# Antibody contacts on a Treponema helix-turn-helix domain

A lone tyrosine, set among small polar and charged residues, marks the site considered here on a helix-turn-helix domain protein from Treponema. The binder is an antibody Fv. All structures and outcomes come from computed predictions of the interface, not from measurement.

Target sequence: MGFKENLRREMEFQDIKQKELSELTGISVNTLRNYINGHNALPNIDSAIKIAAALKVSVEYLATGAEEHDTEENYKQRRKLLADFESLGPNDKKSVLALIAEMKRH

Starting Fv: VH: QVQLVQSGAEVKKPGASVKVSCKAFGYTFTDHFIHWVRQAPGQGLEWVGWINPSKGYTNYAQKFQGRVTMTRDTSISTAYMELSRLRSDDTAVYYCARGVLEYGYFDIWGQGTMVTVSS VL: DIQMTQSPSSVSASVGDRVTIACRASESIYNNLNWYQQRPGKAPQLLIYAASTLQSGVPSRFSGSGSGTDFTLTINSLQPEDFATYYCQQAFSSPPTFGGGTKLEIK

Here is the predicted structure of the unmutated complex.
Amino acid sequence: MGFKENLRREMEFQDIKQKELSELTGISVNTLRNYINGHNALPNIDSAIKIAAALKVSVEYLATGAEEHDTEENYKQRRKLLADFESLGPNDKKSVLALIAEMKRH
Amino acid sequence: QVQLVQSGAEVKKPGASVKVSCKAFGYTFTDHFIHWVRQAPGQGLEWVGWINPSKGYTNYAQKFQGRVTMTRDTSISTAYMELSRLRSDDTAVYYCARGVLEYGYFDIWGQGTMVTVSS
Amino acid sequence: DIQMTQSPSSVSASVGDRVTIACRASESIYNNLNWYQQRPGKAPQLLIYAASTLQSGVPSRFSGSGSGTDFTLTINSLQPEDFATYYCQQAFSSPPTFGGGTKLEIK
């Protein structure tokens, strides 16, 4: 799955429209359309960094995305889990990590 | 009717700072980015950065990182650009321009502010 | 950064002439190319956006064409007020960048 598809998928997940992404990045709406809909339209590194920062994901995530066999449900679950974790305070993050570590022993 | 009006010319010594203002008229100030573009005497146009007046987000050209600060006051529809640690090669006319996000063009320009940096 | 190269850097022409100004991007910018006119001592003014769309109030003697990396601004039947410097600007990627300018002078 390429950058174009991963960008669309992430925008859909976050319910971020082209105009809103434009306002966050300073990239024109027309240029974003080229990235989303255009044939082989790829941002340069600086633009990719701005897009990734606006969406709070890595450039690598946008470039490589989800695994080929990943289900829509699994993708949404992982994205929600990550978003919820990032919203936690430091102590709560530690507790969640400790819980996960304990559960993996089973 | 729609216009951007800038503060007057400035003469500064090397090492000083300058703050240029840009007041918007005739449109909703927070609906458009304000870009800053400079032009040294006899030279072309050089982009300095933008500010999103709605959220106060900024983006600066790499060569100005650490020396430029763009701010705004939405209550008076005014954007500001402050450039510090001035050098003689900062001598230029500084323009503010209204950005149109749909196609990334600058449709309204201020009249320009001459900033002269000399010993 | 995307480099914008304008040619020629200057051109001499007479009233009534047709002039073509070129702008080349260092990589494809699709149709994300804007043109500005700057008269001496004045701020730039938008002429054309999205390669070929005339801004409101711009005379029809101005036209733009091109896509990808190669763009042209054409002025048909030059008028005295057209003697100015012309800049292209790409809007495809950050930072926006300008061409070096083309100065149009009276022959």

Numbering runs sequentially along each chain. Each round is compared with the reference, the best design up to that point, and its swaps are dropped unless the variant takes over that role.

## The salt bridge and the interface rim

In round 1, heavy-chain Glu102Asp is predicted to weaken binding. Glutamate in CDR-H3 rests against target Val29, shares a backbone hydrogen bond with Asn30 and forms a salt bridge with Arg33. Aspartate keeps the charge but may be too short to reach, although the variant cannot be placed reliably enough to tell.

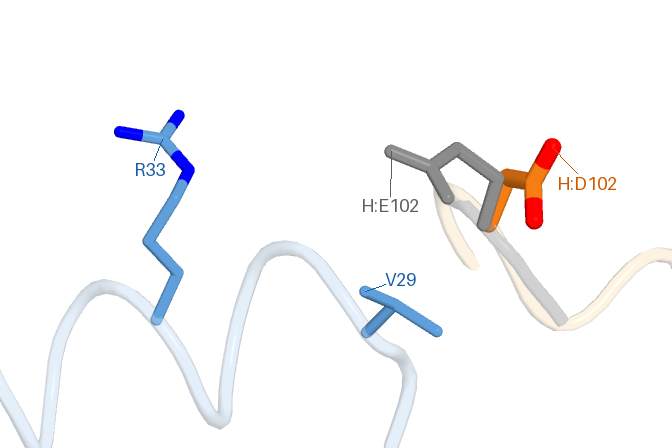
Heavy-chain Glu102Asp, with the old side chain in gray, the new in orange, and target Val29 and Arg33 in blue. Each close-up shows one of several predicted models, with close polar atoms joined by dashes; the text follows the consensus of the predictions, so the two can differ.

Round 2 pairs heavy-chain Tyr57Leu with light-chain Ser93Glu, and predicted affinity rises. Where tyrosine only grazes target Leu24, leucine makes a hydrophobic contact, joined by heavy-chain Lys55. Glu93 keeps serine's hydrogen bond to target Asn44 and adds packing, while light-chain Asn32 loses its bond to target Thr31. Neither swap can be credited alone, and both enter the reference.

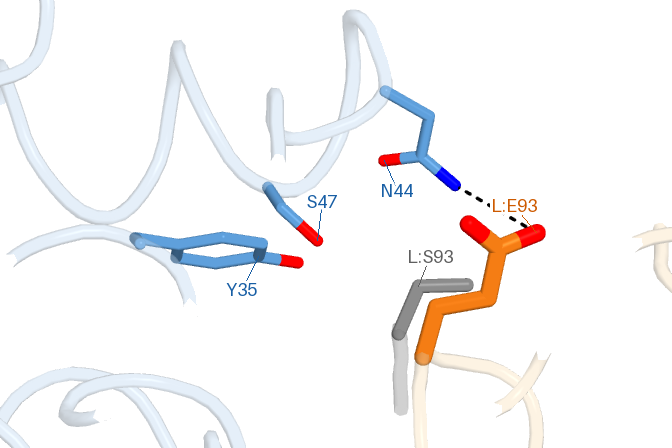
Light-chain Ser93Glu beside target Tyr35, Asn44 and Ser47.

## Aromatic side chains against the target

With heavy-chain Phe33Gln in round 3, predicted binding is reduced. The CDR-H1 ring covers target Glu23 and Gly26, which glutamine hardly reaches. Glycine leaves the backbone exposed, and a flat ring probably suits that surface better than a flexible amide.

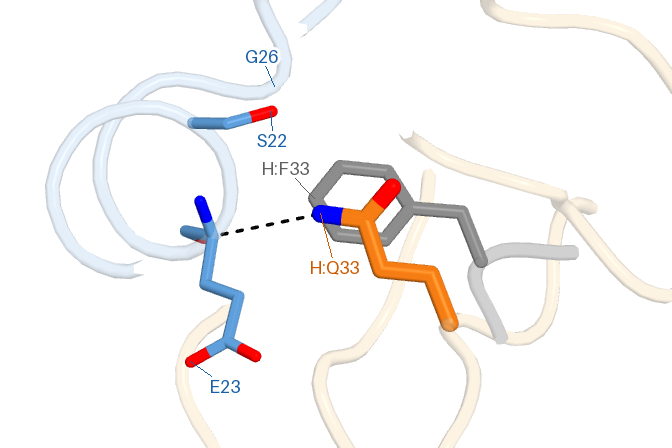
Heavy-chain Phe33Gln with target Ser22, Glu23 and Gly26.

Round 4 tries light-chain Phe92Gln, and predicted binding is essentially unchanged. Glutamine keeps the backbone hydrogen bond to target Thr31 but gives up the ring's packing against Thr31 and Tyr35. A new bond from light-chain Glu93 to the backbone of target Asn44 may compensate. The reference retains phenylalanine.

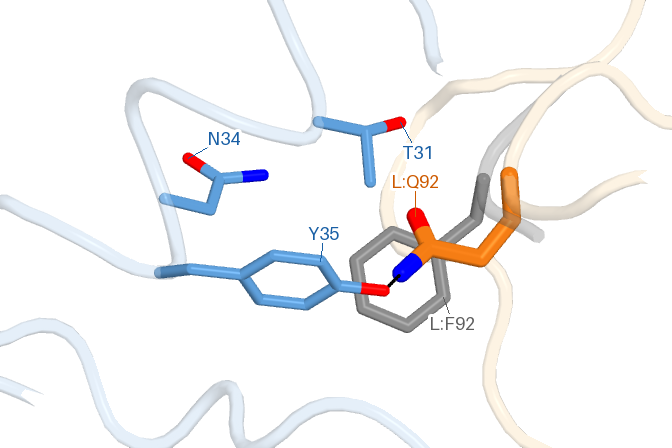
Light-chain Phe92Gln near target Thr31, Asn34 and Tyr35.

Heavy-chain Tyr103Phe and Gly104Leu come together in round 5, and predicted affinity falls. In the reference, Tyr103 lies against target Asn30 and Gly104 brushes Ser28. The variant has no dependable pose, so the cost could lie in the missing hydroxyl, the bulk replacing glycine, or both.

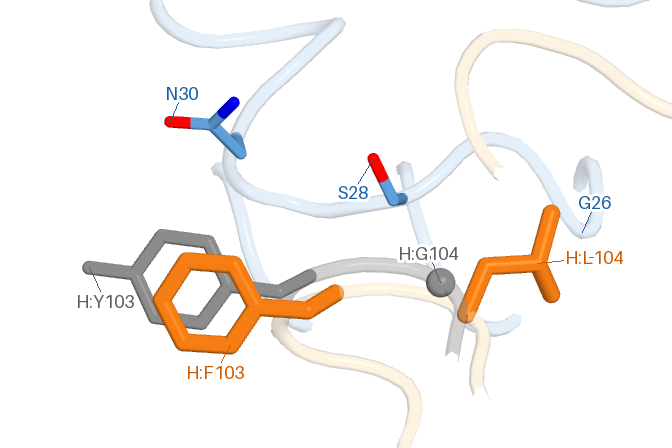
Heavy-chain Tyr103Phe and Gly104Leu with target Gly26, Ser28 and Asn30.

## CDR-L1 and the CDR-H3 backbone contact

Round 6 combines light-chain Asn31Asp and Asn32Tyr, and the variant is predicted to bind far worse. Both asparagines hydrogen-bond to target Asn30. Adding a charge and a large ring plausibly disrupts this polar pairing, though the new geometry is uncertain.

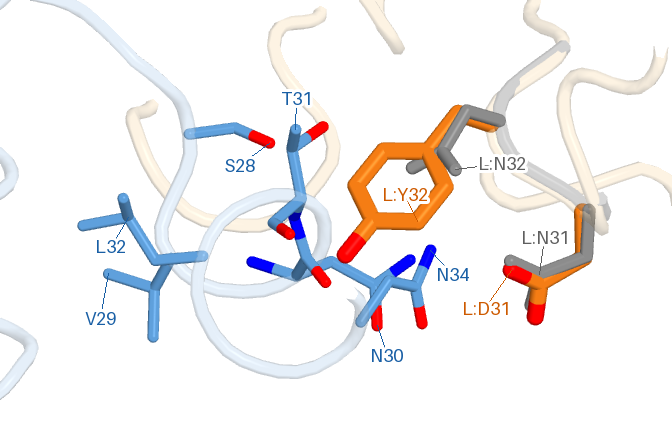
Light-chain Asn31Asp and Asn32Tyr, overlaid on the reference pose, with target Asn30, Thr31 and Asn34.

In round 7, heavy-chain Leu101Phe accompanies light-chain Glu93Tyr, and predicted affinity decreases sharply. Leu101 fits against target Ser22, Glu23 and Gly26 while its backbone bonds to that of Val29; Glu93 bonds to target Asn44. Either ring may be too large for its place, but no trustworthy pose shows which.

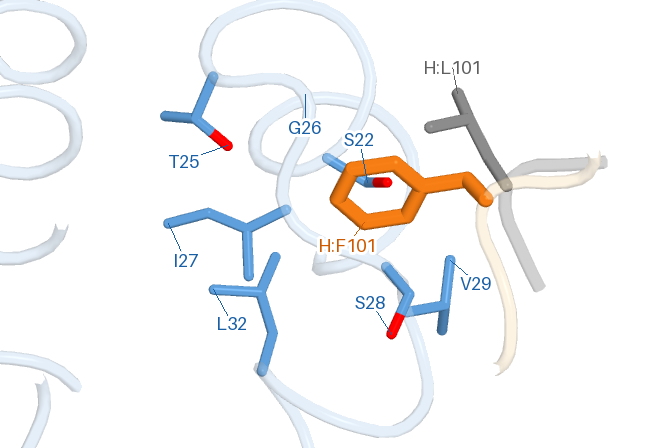
Heavy-chain Leu101Phe, laid onto the reference pose, among target Ser22, Gly26 and Val29.

Round 8 introduces heavy-chain Asn59Glu and light-chain Tyr30Thr, which are predicted to weaken binding greatly. Asn59 only skims target Lys50, whereas Tyr30 spans target Asn34 and Ala41. Threonine probably cannot cover that surface, but the variant's placement is unresolved and the glutamate may contribute.

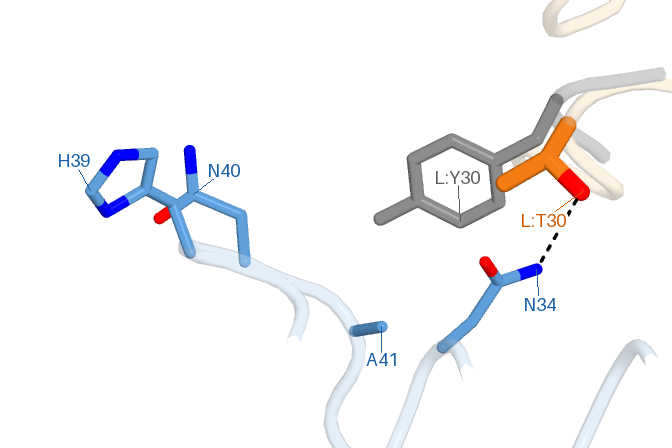
Light-chain Tyr30Thr beside target Asn34, His39, Asn40 and Ala41.

With heavy-chain Lys55Trp and Leu101Phe in round 9, predicted binding is strongly reduced. Lys55 ordinarily leans on target Leu24, and no reliable model shows where either new ring goes. Leu101Phe is shared with round 7, which suggests crowding near target Ser22, although neither round isolates it.

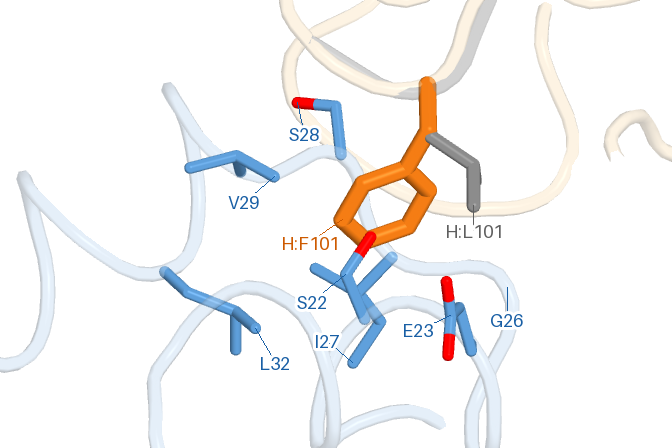
Heavy-chain Leu101Phe, superimposed on the reference pose, with target Ser22, Glu23, Gly26 and Val29.

Round 10 makes the single swap heavy-chain Leu101Ile, leaving predicted affinity about the same. Isoleucine keeps the contacts with target Ser22, Gly26 and Val29 but not Glu23, so a similarly sized aliphatic residue appears acceptable. Heavy-chain Glu102 also loses its salt bridge, so that bridge alone may not explain round 1. Leucine stays in the reference.

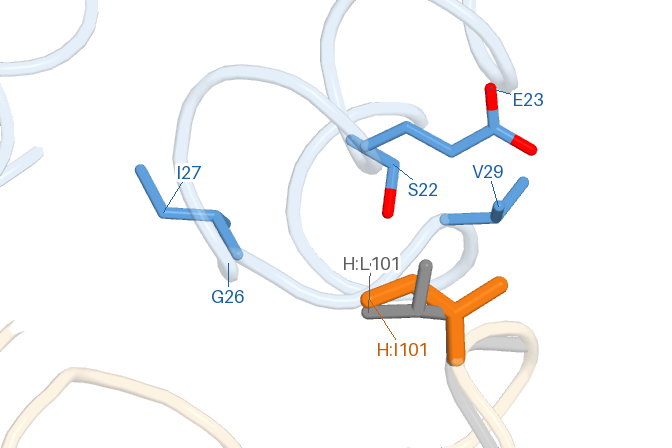
Heavy-chain Leu101Ile with target Ser22, Glu23, Gly26 and Val29.

## CDR-L3 and the surrounding loops

Light-chain Phe92Leu and Ser94Thr, in round 11, give a variant predicted to bind worse. Leucine holds on to target Thr31 but loses Tyr35, and threonine lacks serine's hydrogen bond to target Lys50. Since round 4 tolerates losing the Tyr35 contact, the lost bond may matter here, though the swaps are not separated.

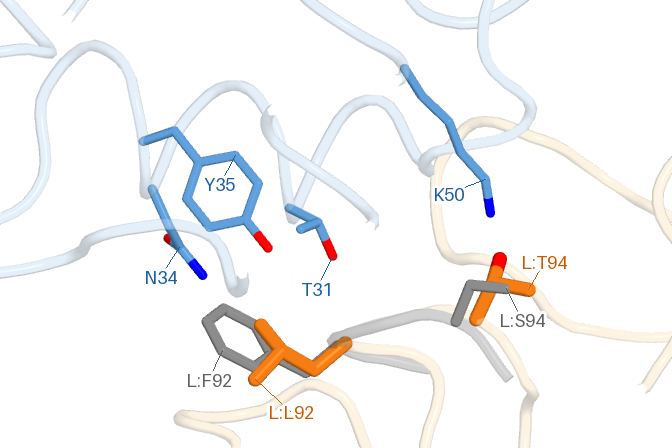
Light-chain Phe92Leu and Ser94Thr with target Thr31, Tyr35 and Lys50.

In round 12 the swap is light-chain Pro95Gly, and predicted binding is improved. Neither residue contacts the target steadily, so glycine presumably acts by freeing the loop. Light-chain Ser94 gains a hydrogen bond to the backbone of target Thr25. Against this, light-chain Phe92 loses its bond to target Thr31, Glu93 loses its packing against target Asn44, and light-chain Asp1 and Glu93 approach the like-charged target Asp46. These mixed changes explain the gain only partly. Gly95 joins the reference.

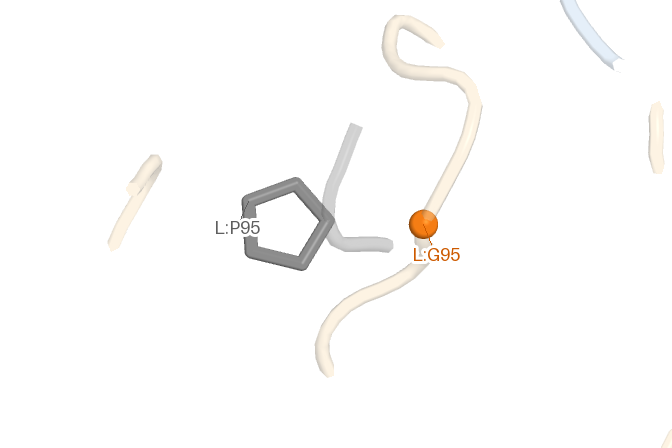
Light-chain Pro95Gly, with no target residue near enough to draw.

Round 13 tests light-chain Phe92Pro, and predicted affinity decreases. Proline touches target Thr31 but not Tyr35. Light-chain Ser94 loses its bond to target Thr25, and heavy-chain Leu101 its packing against target Gly26, suggesting that a constrained backbone shifts contacts beyond the swap.

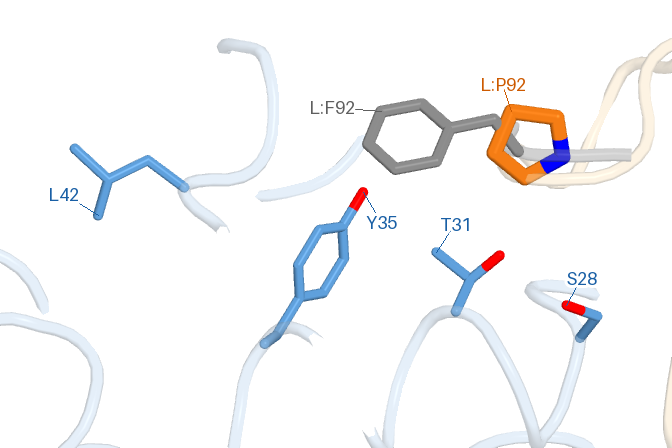
Light-chain Phe92Pro near target Ser28, Thr31, Tyr35 and Leu42.

Round 14 joins heavy-chain Gly99Phe to light-chain Glu93Ser, and predicted affinity increases. Phe99 just reaches target Gly26, where glycine makes no steady contact. Ser93 trades the bond to target Asn44 for glancing contacts and removes a negative charge near target Asp46. Heavy-chain Asn59 now hydrogen-bonds to that aspartate and rests against target Lys50, which also bonds to the backbone of heavy-chain Thr58. Less repulsion and a closer CDR-H2 may explain the gain, which belongs to the pair. Both swaps pass into the reference.

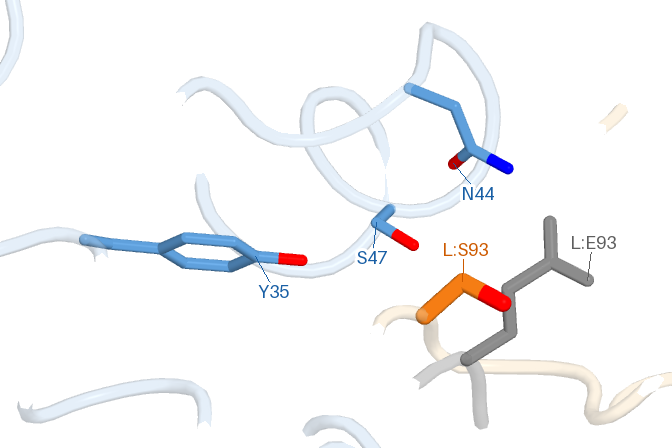
Light-chain Glu93Ser beside target Tyr35, Asn44 and Ser47.

Heavy-chain Trp50Thr and light-chain Phe92Val follow in round 15, and predicted affinity falls steeply. Tryptophan covers target Thr25 and Gly26, whereas threonine makes no lasting contact; valine keeps target Thr31 but loses Tyr35. CDR-H2 also gives up Leu57's packing and its hydrogen bonds to target Asp46 and Lys50. New contacts with target Gly26 and Ser28 apparently cannot make up for these losses.

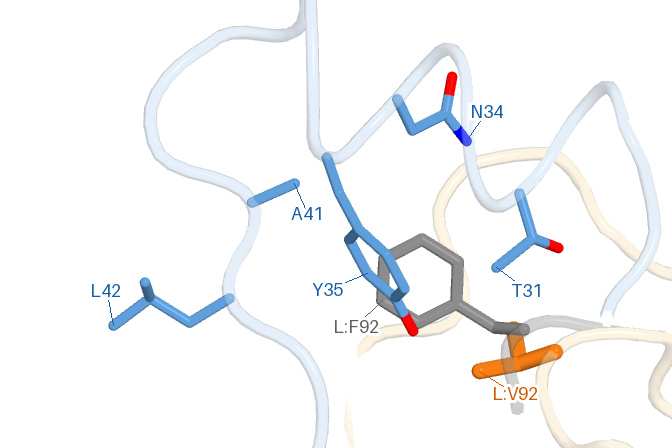
Light-chain Phe92Val with target Thr31, Asn34 and Tyr35.

In round 16, light-chain Asn32Pro with Ser93Val is predicted to weaken binding severely. Asn32 hydrogen-bonds to target Asn30, Thr31 and Asn34 in the reference, which proline's side chain cannot do. Valine may also crowd the space that serine lightly fills. Without a credible pose, both explanations remain tentative.

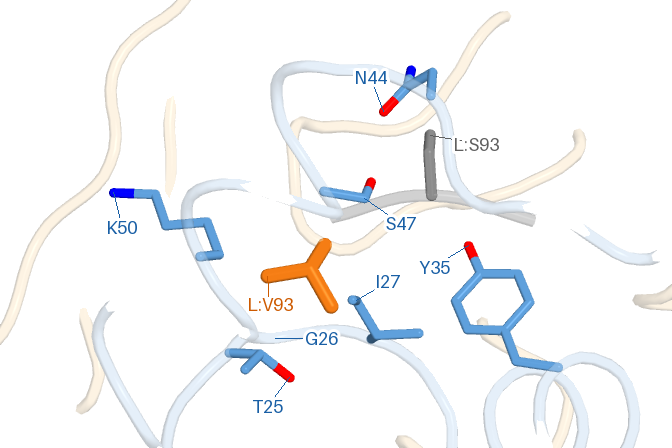
Light-chain Ser93Val, overlaid on the reference pose, with target Gly26, Tyr35, Asn44 and Ser47.

Round 17 introduces light-chain Phe92Arg, and predicted binding is reduced. Arginine still lies against target Thr31 and Tyr35, and a hydrogen bond to Asn34 replaces the one to Tyr35. However, heavy-chain Thr58 and Asn59 lose their hold on target Lys50 and Asp46, so the cost may arise across the interface.

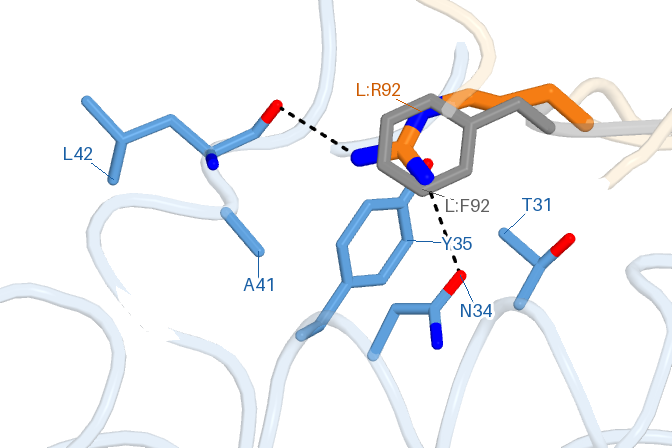
Light-chain Phe92Arg beside target Thr31, Asn34 and Tyr35.

## The interface as a whole

The best design is that of round 14, predicted to bind far better than the start. It carries heavy-chain Tyr57Leu and Gly99Phe and light-chain Pro95Gly, with light-chain position 93 back at serine.

Final Fv: VH: QVQLVQSGAEVKKPGASVKVSCKAFGYTFTDHFIHWVRQAPGQGLEWVGWINPSKGLTNYAQKFQGRVTMTRDTSISTAYMELSRLRSDDTAVYYCARFVLEYGYFDIWGQGTMVTVSS VL: DIQMTQSPSSVSASVGDRVTIACRASESIYNNLNWYQQRPGKAPQLLIYAASTLQSGVPSRFSGSGSGTDFTLTINSLQPEDFATYYCQQAFSSGPTFGGGTKLEIK

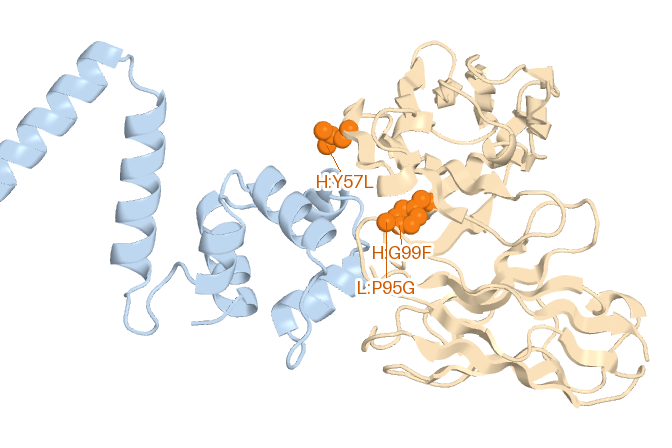
The final complex, with the target pale blue, the binder pale orange and side chains that differ from the start as orange spheres.

On the heavy chain, the predictions favor aromatic Phe33 and Trp50 around target Gly26, leucine at 57 against target Leu24, leucine or isoleucine at 101, and glutamate over aspartate at 102. On the light chain, they favor Tyr30 over target Asn34 and Ala41, asparagines at 31 and 32 for target Asn30, small serines at 93 and 94, and flexible glycine at 95. Light-chain Phe92 suits target Tyr35, although glutamine is tolerated. Several of these preferences rest on paired swaps.

The predictions disfavor shrinking the heavy-chain aromatics, adding a ring at heavy-chain 101, placing proline at light-chain 32 or 92 or arginine at 92, and possibly leaving negative charge near target Asp46. Overall, they favor nonpolar cover over the target's Gly26 turn and compact hydrogen-bonding partners along the helix that follows.